# Design review: a minibinder for a KilA-N domain protein

The target was a bacterial KilA-N DNA-binding domain-containing protein.

Target sequence: MEWIKNKDEMMIVNQEFLASRIYTIRGQKVMIDFELAEIYGYETKRFNEQVKNNIEKFDDDFRFQLTKDEWEFLRSKFSTSKPEAGSGGRRYLPFAFTEQGIYMLMTVLKGELAVKQSKALIWTF

Starting minibinder: SELEEEEAFLEAELRNLDALIEIFEAHFRRTPDGNSPIARRVRRWMRQEREELEAELEAVREKLQ

The two are predicted to dock like this:
């Protein structure tokens, strides 16, 4: 069962919730930027700003942008409002984070919630 | 005081980082990839972050003397 708490506690999620957000792309387990942002309690824009401010830590071993075909395939598996983010045919392609990329995020995201969510993510992978 | 509040904040951040390092290292002791080039890169960045926090904390503590 998943649930969302108030802003001060941020979302606390179980392993089934996290596991359902792990995908296989290019033969690797990955998570998608907007879902990681939700898990860490960030707006996607703010999350990606944190990564961008630390871009030297994130080459393709840690993070890569989905191709259009990869995103369309993945989106066809969803039955959610998120795949059409921005409605109106936006061209933004999300970033996928590898398992190692999630470990690198631990050097970027700070605070007690970051510790808690990072622990949960590591155990799910 | 503001300096005492800053000290407490930095101490909490250092504890949080040490907890993350412990989680990271405990996880990799259980896998064969613990010394991979990628794991070493992450470990190097964690160590660097820790050094920066320690330096900030020491600077605040010197001002409190």
């Amino acid at each position: 069962m998943e649930w969302i708490k108030n802003k001060d506690e941020m979302m606390i999620v179980n392993q089934e919730f996290l596991a359902s957000r792990i995908y296989t792309i290019r033969g690797q387990k990955v998570m998608i930027d907007f879902e990681l942002a939700e898990i860490y309690g960030y707006e996607t824009k703010r999350f990606n700003e944190q990564v961008k401010n630390n871009i030297e830590k994130f080459d393709d071993d840690f993070r890569f942008q989905l191709t259009k075909d990869e995103w369309e395939f993945l989106r066809s598996k969803f039955s959610t409002s998120k795949p059409e983010a921005g409605s109106g045919g936006r061209r933004y392609l999300p970033f996928a984070f590898t398992e190692q990329g999630i470990y690198m995020l631990m050097t970027v995201l700070k605070g007690e919630l970051a510790v808690k969510q990072s622990k949960a993510l590591i155990w799910t992978f | 005081s503001e300096l005492e509040e800053e000290e407490a904040f930095l101490e909490a951040e250092l504890r949080n980082l040490d907890a993350l390092i412990e989680i990271f290292e405990a996880h990799f002791r259980r896998t064969p990839d613990g010394n991979s080039p990628i794991a070493r890169r992450v470990r190097r960045w964690m160590r660097q972050e820790r050094e920066e926090l320690e330096a900030e904390l020491e600077a605040v503590r010197e001002k409190l003397q």

All structures and effects on binding described here were computed, not measured.

## The binder's helices against target Phe62 and Met106

Round 1 tested L20Q+R41A. Leu20, in the binder's first helix, had rested against target Met106 and Val115, while Arg41, in the second, had formed salt bridges with target Asp59 and Asp61 and touched Phe62. The variant was predicted to bind more weakly than the starting design and was dropped. It had no reliable modelled pose, but either a lost hydrophobic contact or lost charge pairing could have been responsible.

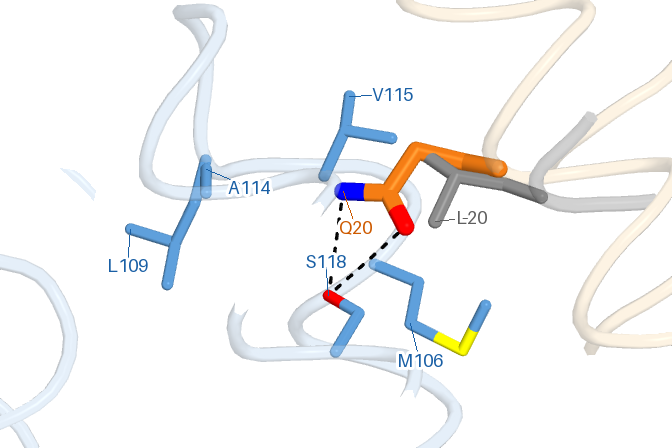
L20Q near target Met106, Val115 and Ser118, with the old side chain gray, the new one orange and target residues blue. Each close-up shows one of several predicted models, with close polar atoms joined by dashes; the description keeps to bonds found in a majority of the models.

Round 2 combined R41N+V42S, changing the same arginine and its neighbour Val42, which had sat against target Phe62, Tyr103 and Met104. The calculation disfavored the pair. The new contacts were uncertain, though asparagine lacks arginine's charge and reach, and serine was probably a poor match for that nonpolar patch.

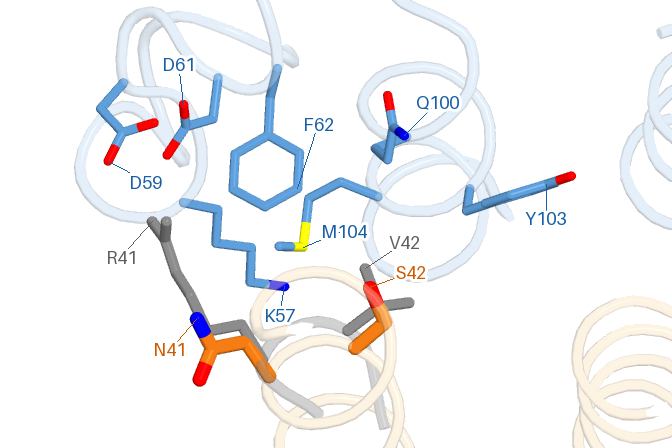
R41N+V42S laid onto the earlier design's pose, near target Asp59, Asp61, Phe62 and Met104.

In round 3, I38K+V42L altered Val42 again, along with Ile38, which had contacted target Asp61, Phe62 and Gln100. By the model, this design was less likely to bind than the start. It could not be placed with confidence; leucine may have crowded the site, or lysine may have sat badly beside target Phe62.

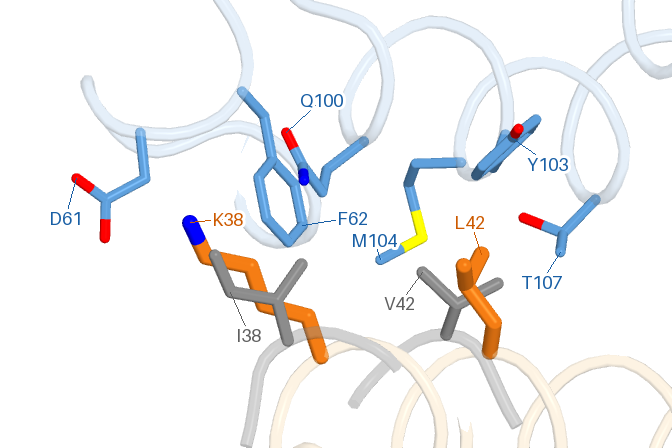
I38K+V42L beside target Asp61, Phe62, Gln100 and Tyr103.

Round 4 introduced E13R+R41V+M46K. Besides the salt-bridging Arg41, it replaced Glu13, which had grazed target Lys110 and Gly111, and Met46, which had lain against target Met106 and Thr107. The set was predicted to be damaging, so the starting design remained the best so far. No dependable pose emerged. Lost salt bridges, a charge in a nonpolar site and repulsion from target Lys110 were all possible causes.

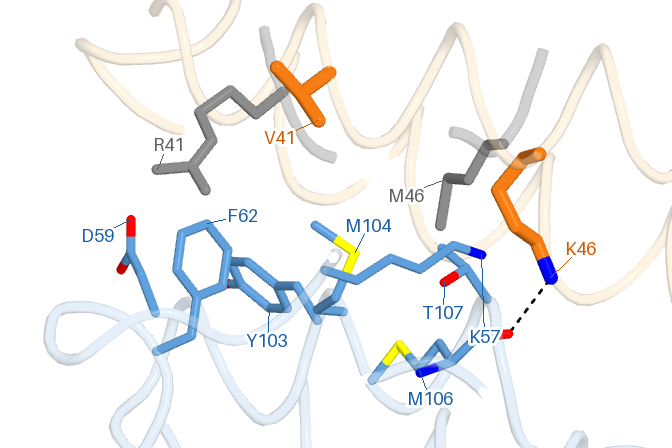
R41V+M46K with target Asp59, Phe62, Met106 and Thr107.

## Around the target's Lys110 loop and Lys57

Round 5 made L20H+T31R. Leu20 had offered only nonpolar contact to target Met106 and Val115, and Thr31, in the loop between the binder's helices, had no lasting partner on the target. Predicted to bind more tightly, this became the best design so far.

His20 kept leucine's contacts, also touched target Ala114, and hydrogen-bonded to Ser118 and the backbone of Met106 and Ala114. Arg31 formed a salt bridge with target Glu99, and binder Ala19 came against target Val115. Histidine's compact, polar ring plausibly suited a site that mixed greasy side chains with hydrogen-bonding groups, although this round could not divide the credit between the mutations.

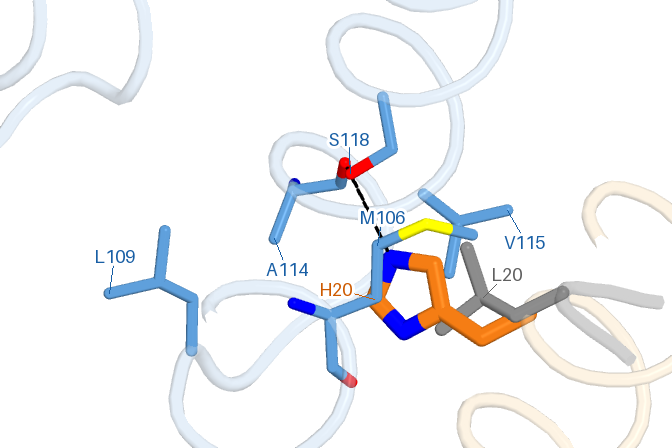
L20H among target Met106, Ala114, Val115 and Ser118.

Round 6 tried E13W+V42L. Glu13 now touched target Lys110 and hydrogen-bonded to the Gly111 backbone, while Val42 met target Tyr103 and Met104. The variant was disfavored by the calculation and set aside. Its pose was unreliable. Both designs carrying Leu42 had lost ground, hinting at limited room there, but each had another mutation too.

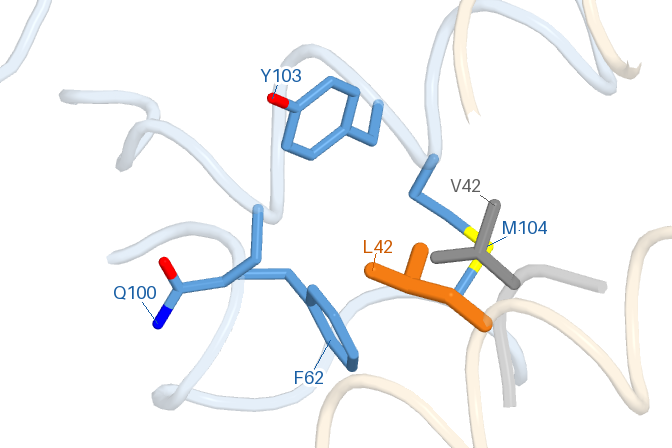
V42L near target Phe62, Tyr103 and Met104.

In round 7, N16Q lengthened a first-helix side chain that had touched target Gly111, Glu112 and Val115. Weaker binding was predicted, and Asn16 stayed. Gln16 lost contact with target Glu112 but hydrogen-bonded to the Gly111 backbone, and binder Val42 and Met46 picked up target Phe62 and Thr107, respectively. These contacts did not explain the decline.

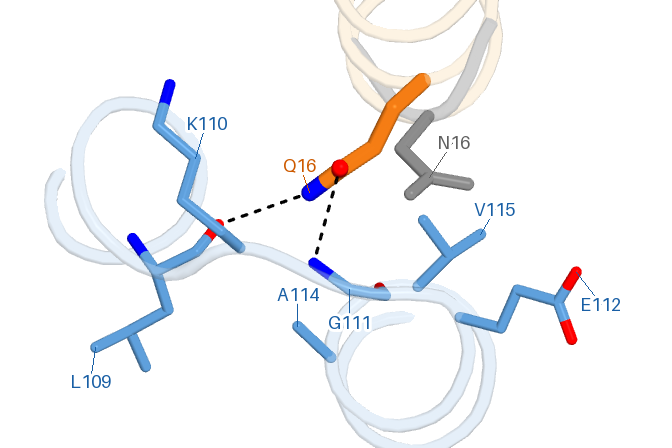
N16Q beside target Gly111, Glu112 and Val115.

Round 8, E49V, replaced a second-helix glutamate that had formed a salt bridge with target Lys57. The mutation was predicted to be advantageous and was carried forward. Val49 only brushed target Lys57 and Thr107, so no new contact accounted for the gain. Perhaps the salt bridge had not repaid the cost of taking water away from the glutamate.

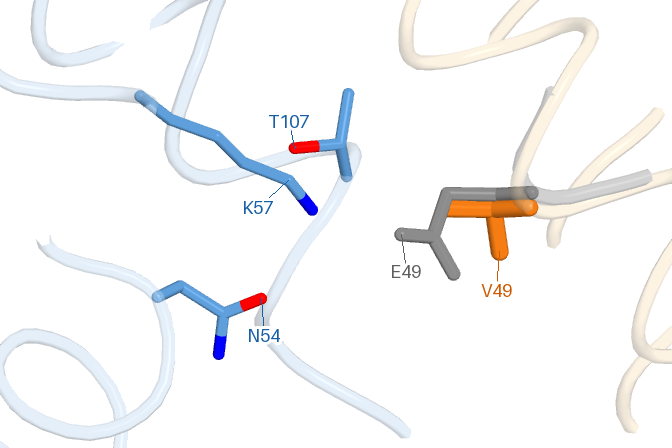
E49V with target Asn54, Lys57 and Thr107.

Round 9 shortened binder Asn16, then in contact with target Glu112 and Val115, through N16S. The calculation favored it, and it joined the best design so far. Ser16 touched target Lys110 and hydrogen-bonded to the Gly111 backbone, a bond that binder Glu13 gave up, while His20 gained a hydrogen bond to the backbone of target Leu109. Since glutamine had also bonded to Gly111, serine's advantage probably lay in its small size, which may have let the helix settle against the loop.

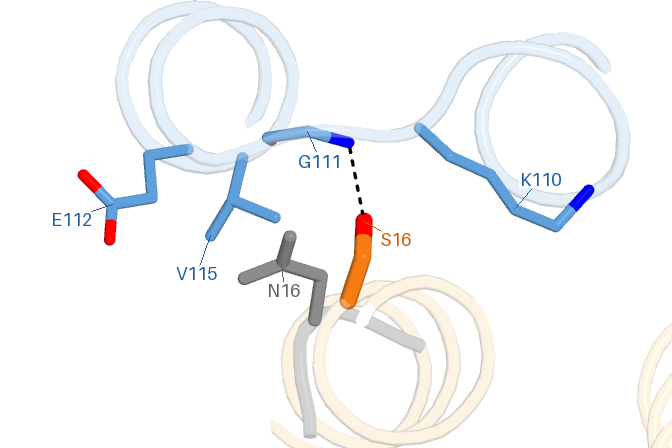
N16S next to target Lys110, Gly111, Glu112 and Val115.

## The target's Met106 and Val115 surface and its surroundings

Round 10 tested H20Y+R41W. His20 had nestled against target Met106, Ala114 and Val115, hydrogen-bonding to Ser118 and the backbone of Met106 and Leu109; Arg41 had still paired with target Asp59 and Asp61. The design was predicted to bind far more weakly and was discarded. No trustworthy pose was found, but the larger rings could have disrupted either set of polar interactions.

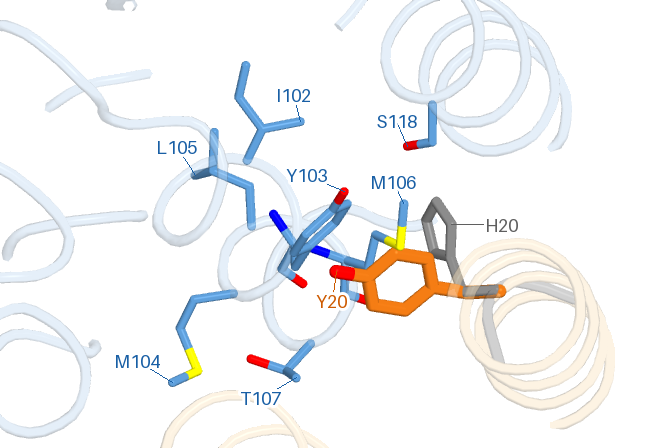
H20Y laid onto the earlier design's pose, near target Tyr103, Met106 and Ser118.

In round 11, R40K changed a second-helix residue that had no consistent contact with the target. It was predicted to be tolerated, with no real gain, and Arg40 was retained. Lys40 likewise stayed clear of the target and kept the positive charge, which probably explained the indifference.

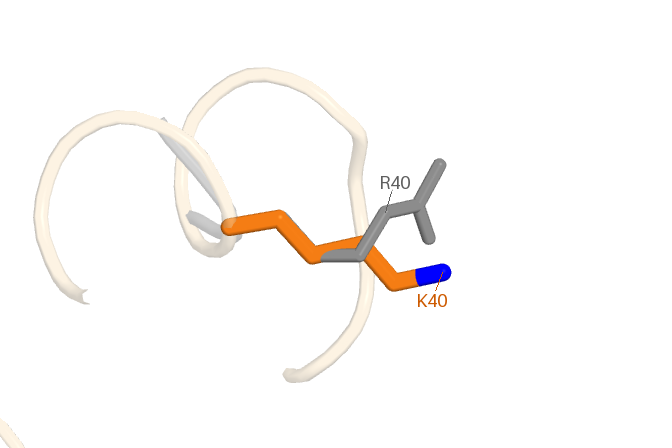
R40K, with no target residue close enough to be drawn.

Round 12 made H20F alone, exchanging the ring that had bonded to target Ser118 and the nearby backbone. By the model, binding became far less likely, and His20 stayed. The variant's contacts could not be established, but phenylalanine is larger and its ring cannot make those hydrogen bonds. The site appeared to need histidine's size or polarity, and not simply an aromatic ring.

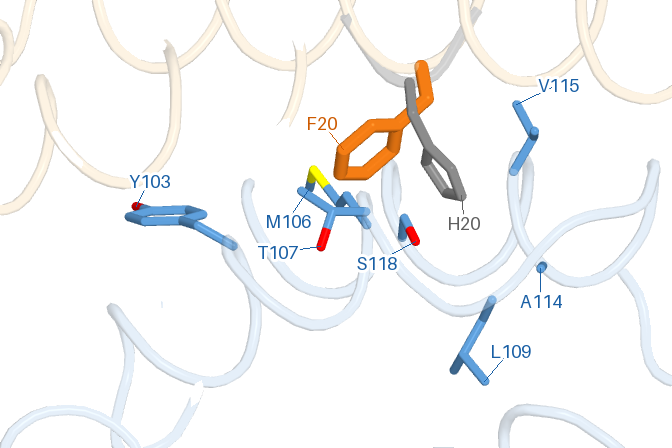
H20F laid onto the earlier design's pose, with target Met106, Leu109, Ala114 and Ser118.

Round 13 combined E13D+I23R+R31A. Glu13 had touched target Lys110, Ile23 had leaned on target Val115, Lys119 and Ile122, and Arg31 had by then only skimmed target Glu99 and Tyr103. The calculation strongly disfavored the combination, which was not kept. With no reliable pose, the cause was uncertain, but I23R was a reasonable suspect because it put a positive charge into a largely nonpolar contact beside target Lys119.

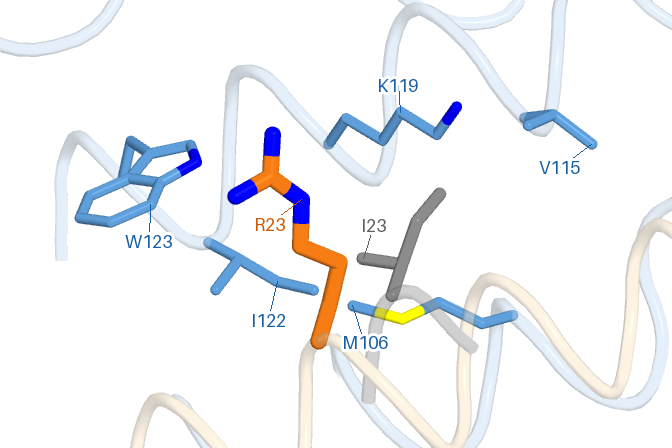
I23R near target Val115, Lys119 and Ile122.

Round 14 brought L17H+M46F, one mutation in each helix. Leu17 had made only glancing contact with target Met106, and Met46 had rested against it. Tighter binding was predicted, and both were carried forward. Phe46 lay against target Met106 and Thr107, whereas His17 lightly touched target Thr107 and Lys110. Binder Ile23 also reached target Met106, and binder Trp45 reached target Thr107. The broad phenyl ring may have filled this surface better, though neither mutation was tested alone.

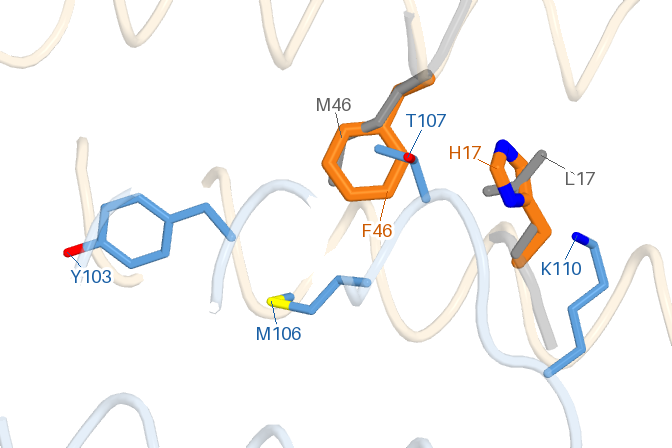
L17H+M46F with target Met106, Thr107 and Lys110.

In round 15, S16N+H20Q+R41K swapped polar residues for other polar ones. Ser16 had bonded to the backbone of target Gly111, His20 to target Ser118 and the surrounding backbone, and Arg41 to target Asp59 and Asp61. The mutations were predicted to be damaging together, leaving the best design so far unchanged.

Asn16 and Gln20 made none of the backbone bonds, though Gln20 still bonded to target Ser118. Lys41 paired with target Asp59 and touched Phe62 and Met104, but both it and binder Ile38 lost target Asp61. Similar chemistry was apparently not enough without the matching shape and reach.

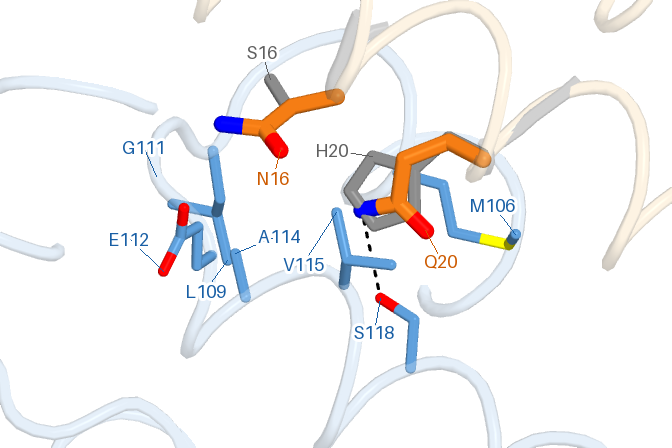
S16N+H20Q near target Met106, Gly111, Val115 and Ser118.

## Target Tyr103 and the edges of the site

Round 16 tested F28A+I38P+A39V, on either side of the binder's loop. Phe28 had contacted target Tyr103, Ile38 had met target Asp61, Phe62 and Gln100, and Ala39 had no steady partner. The model rated the variant more likely to bind, making it the best design so far.

Ala28 still touched target Tyr103 and hydrogen-bonded to it through its own backbone, while Val39 came against the same tyrosine. Pro38 kept contact with target Asp61 and Phe62. Binder His27 gained contacts with target Glu99 and Trp123 and a hydrogen bond to the Ile122 backbone, although binder Trp45 lost target Thr107. Moving bulk from position 28 to 39 may have let the binder close around the tyrosine, but the individual contributions were unresolved.

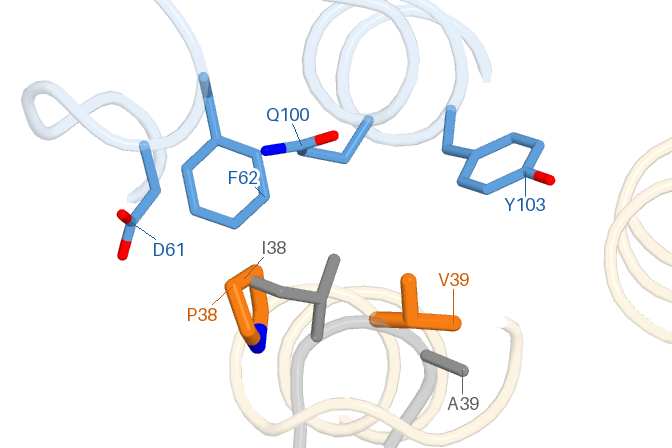
I38P+A39V beside target Asp61, Phe62, Gln100 and Tyr103.

Round 17, P38T, replaced the proline lying against target Asp61 and Phe62. Predicted binding was about the same, and Pro38 remained. Thr38 held those contacts and added target Gln100, while binder Ala28 lost its contact and hydrogen bond with target Tyr103. Neither proline nor that bond therefore seemed essential.

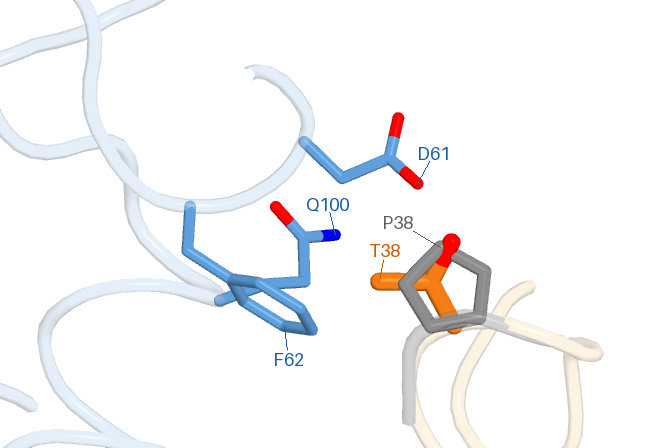
P38T with target Asp61, Phe62 and Gln100.

Round 18 applied E13D by itself, shortening the binder glutamate that touched target Lys110. The calculation neither favored nor disfavored it, and it was not adopted. Asp13 made the same contact with the same charge, suggesting that the large loss in round 13 had come from I23R, R31A or both.

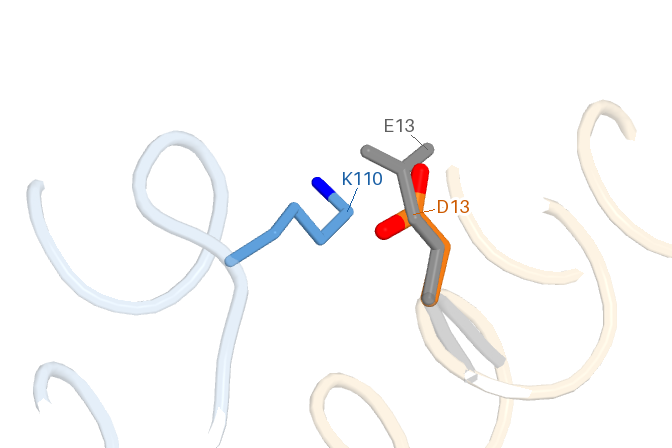
E13D next to target Lys110.

In round 19, F24V removed a first-helix ring that had rested on target Tyr103. The mutation was predicted to be tolerated but brought no advantage, so Phe24 stayed. Val24 touched target Tyr103 and Met106; binder Pro38 gained target Gln100, and binder Ile23 lost target Val115. Small adjustments in packing may have compensated for the smaller side chain.

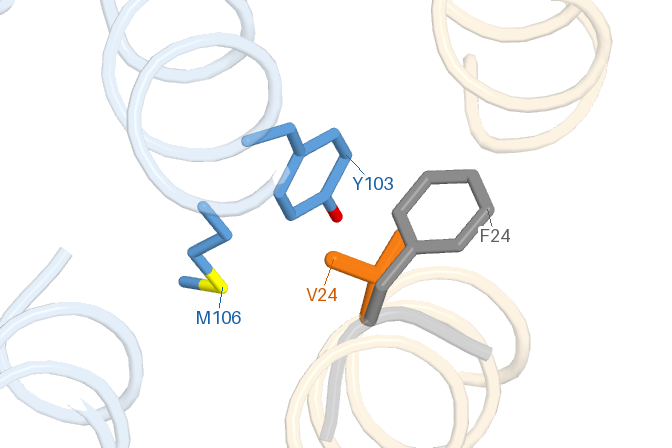
F24V beside target Tyr103 and Met106.

## The whole interface

The best design overall came from round 16 and carried N16S+L17H+H20's founding mutation L20H, together with F28A+T31R+I38P+A39V+M46F+E49V. It was predicted to bind far more tightly than the start, and its interface was modelled with confidence.

Final minibinder: SELEEEEAFLEAELRSHDAHIEIFEAHARRRPDGNSPPVRRVRRWFRQVREELEAELEAVREKLQ

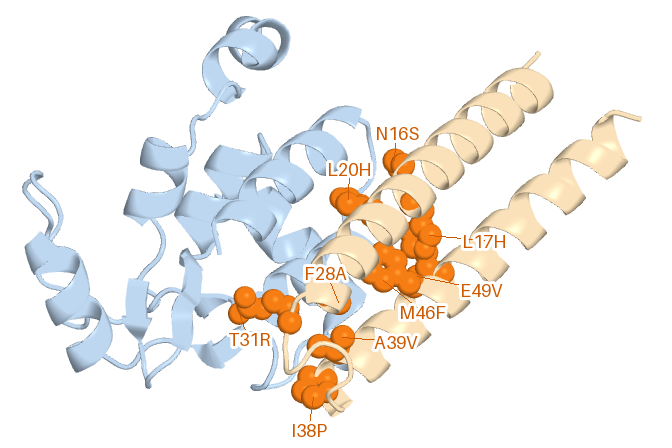
The final complex, with the target pale blue, the binder pale orange and side chains that differ from the start as orange spheres.

On the binder's first helix, the predictions most clearly favored histidine at position 20, which fitted against target Met106 and Val115 while bonding to Ser118 and the backbone. They also favored a small serine at 16, beside target Gly111. Ile23 supplied nonpolar contact, and His27, never mutated, bonded to target Tyr103 and the Ile122 backbone. In the loop, Arg31 paired with target Glu99, though its own value was never isolated.

On the second helix, the favored designs kept arginine at 41 for target Asp59 and Asp61. Hydrophobic Val39, Val42, Trp45 and Phe46 covered target Phe62, Tyr103, Met104, Met106 and Thr107, and valine was preferred to glutamate at 49. Binder positions 13, 24, 38 and 40 each allowed some variation.

The predictions argued against phenylalanine at 20 and glutamine at 16. On the weaker evidence of combined mutations, they also discouraged tyrosine or glutamine at 20, positive charges at 23, 38 or 46, serine or leucine at 42, and every replacement tried for Arg41.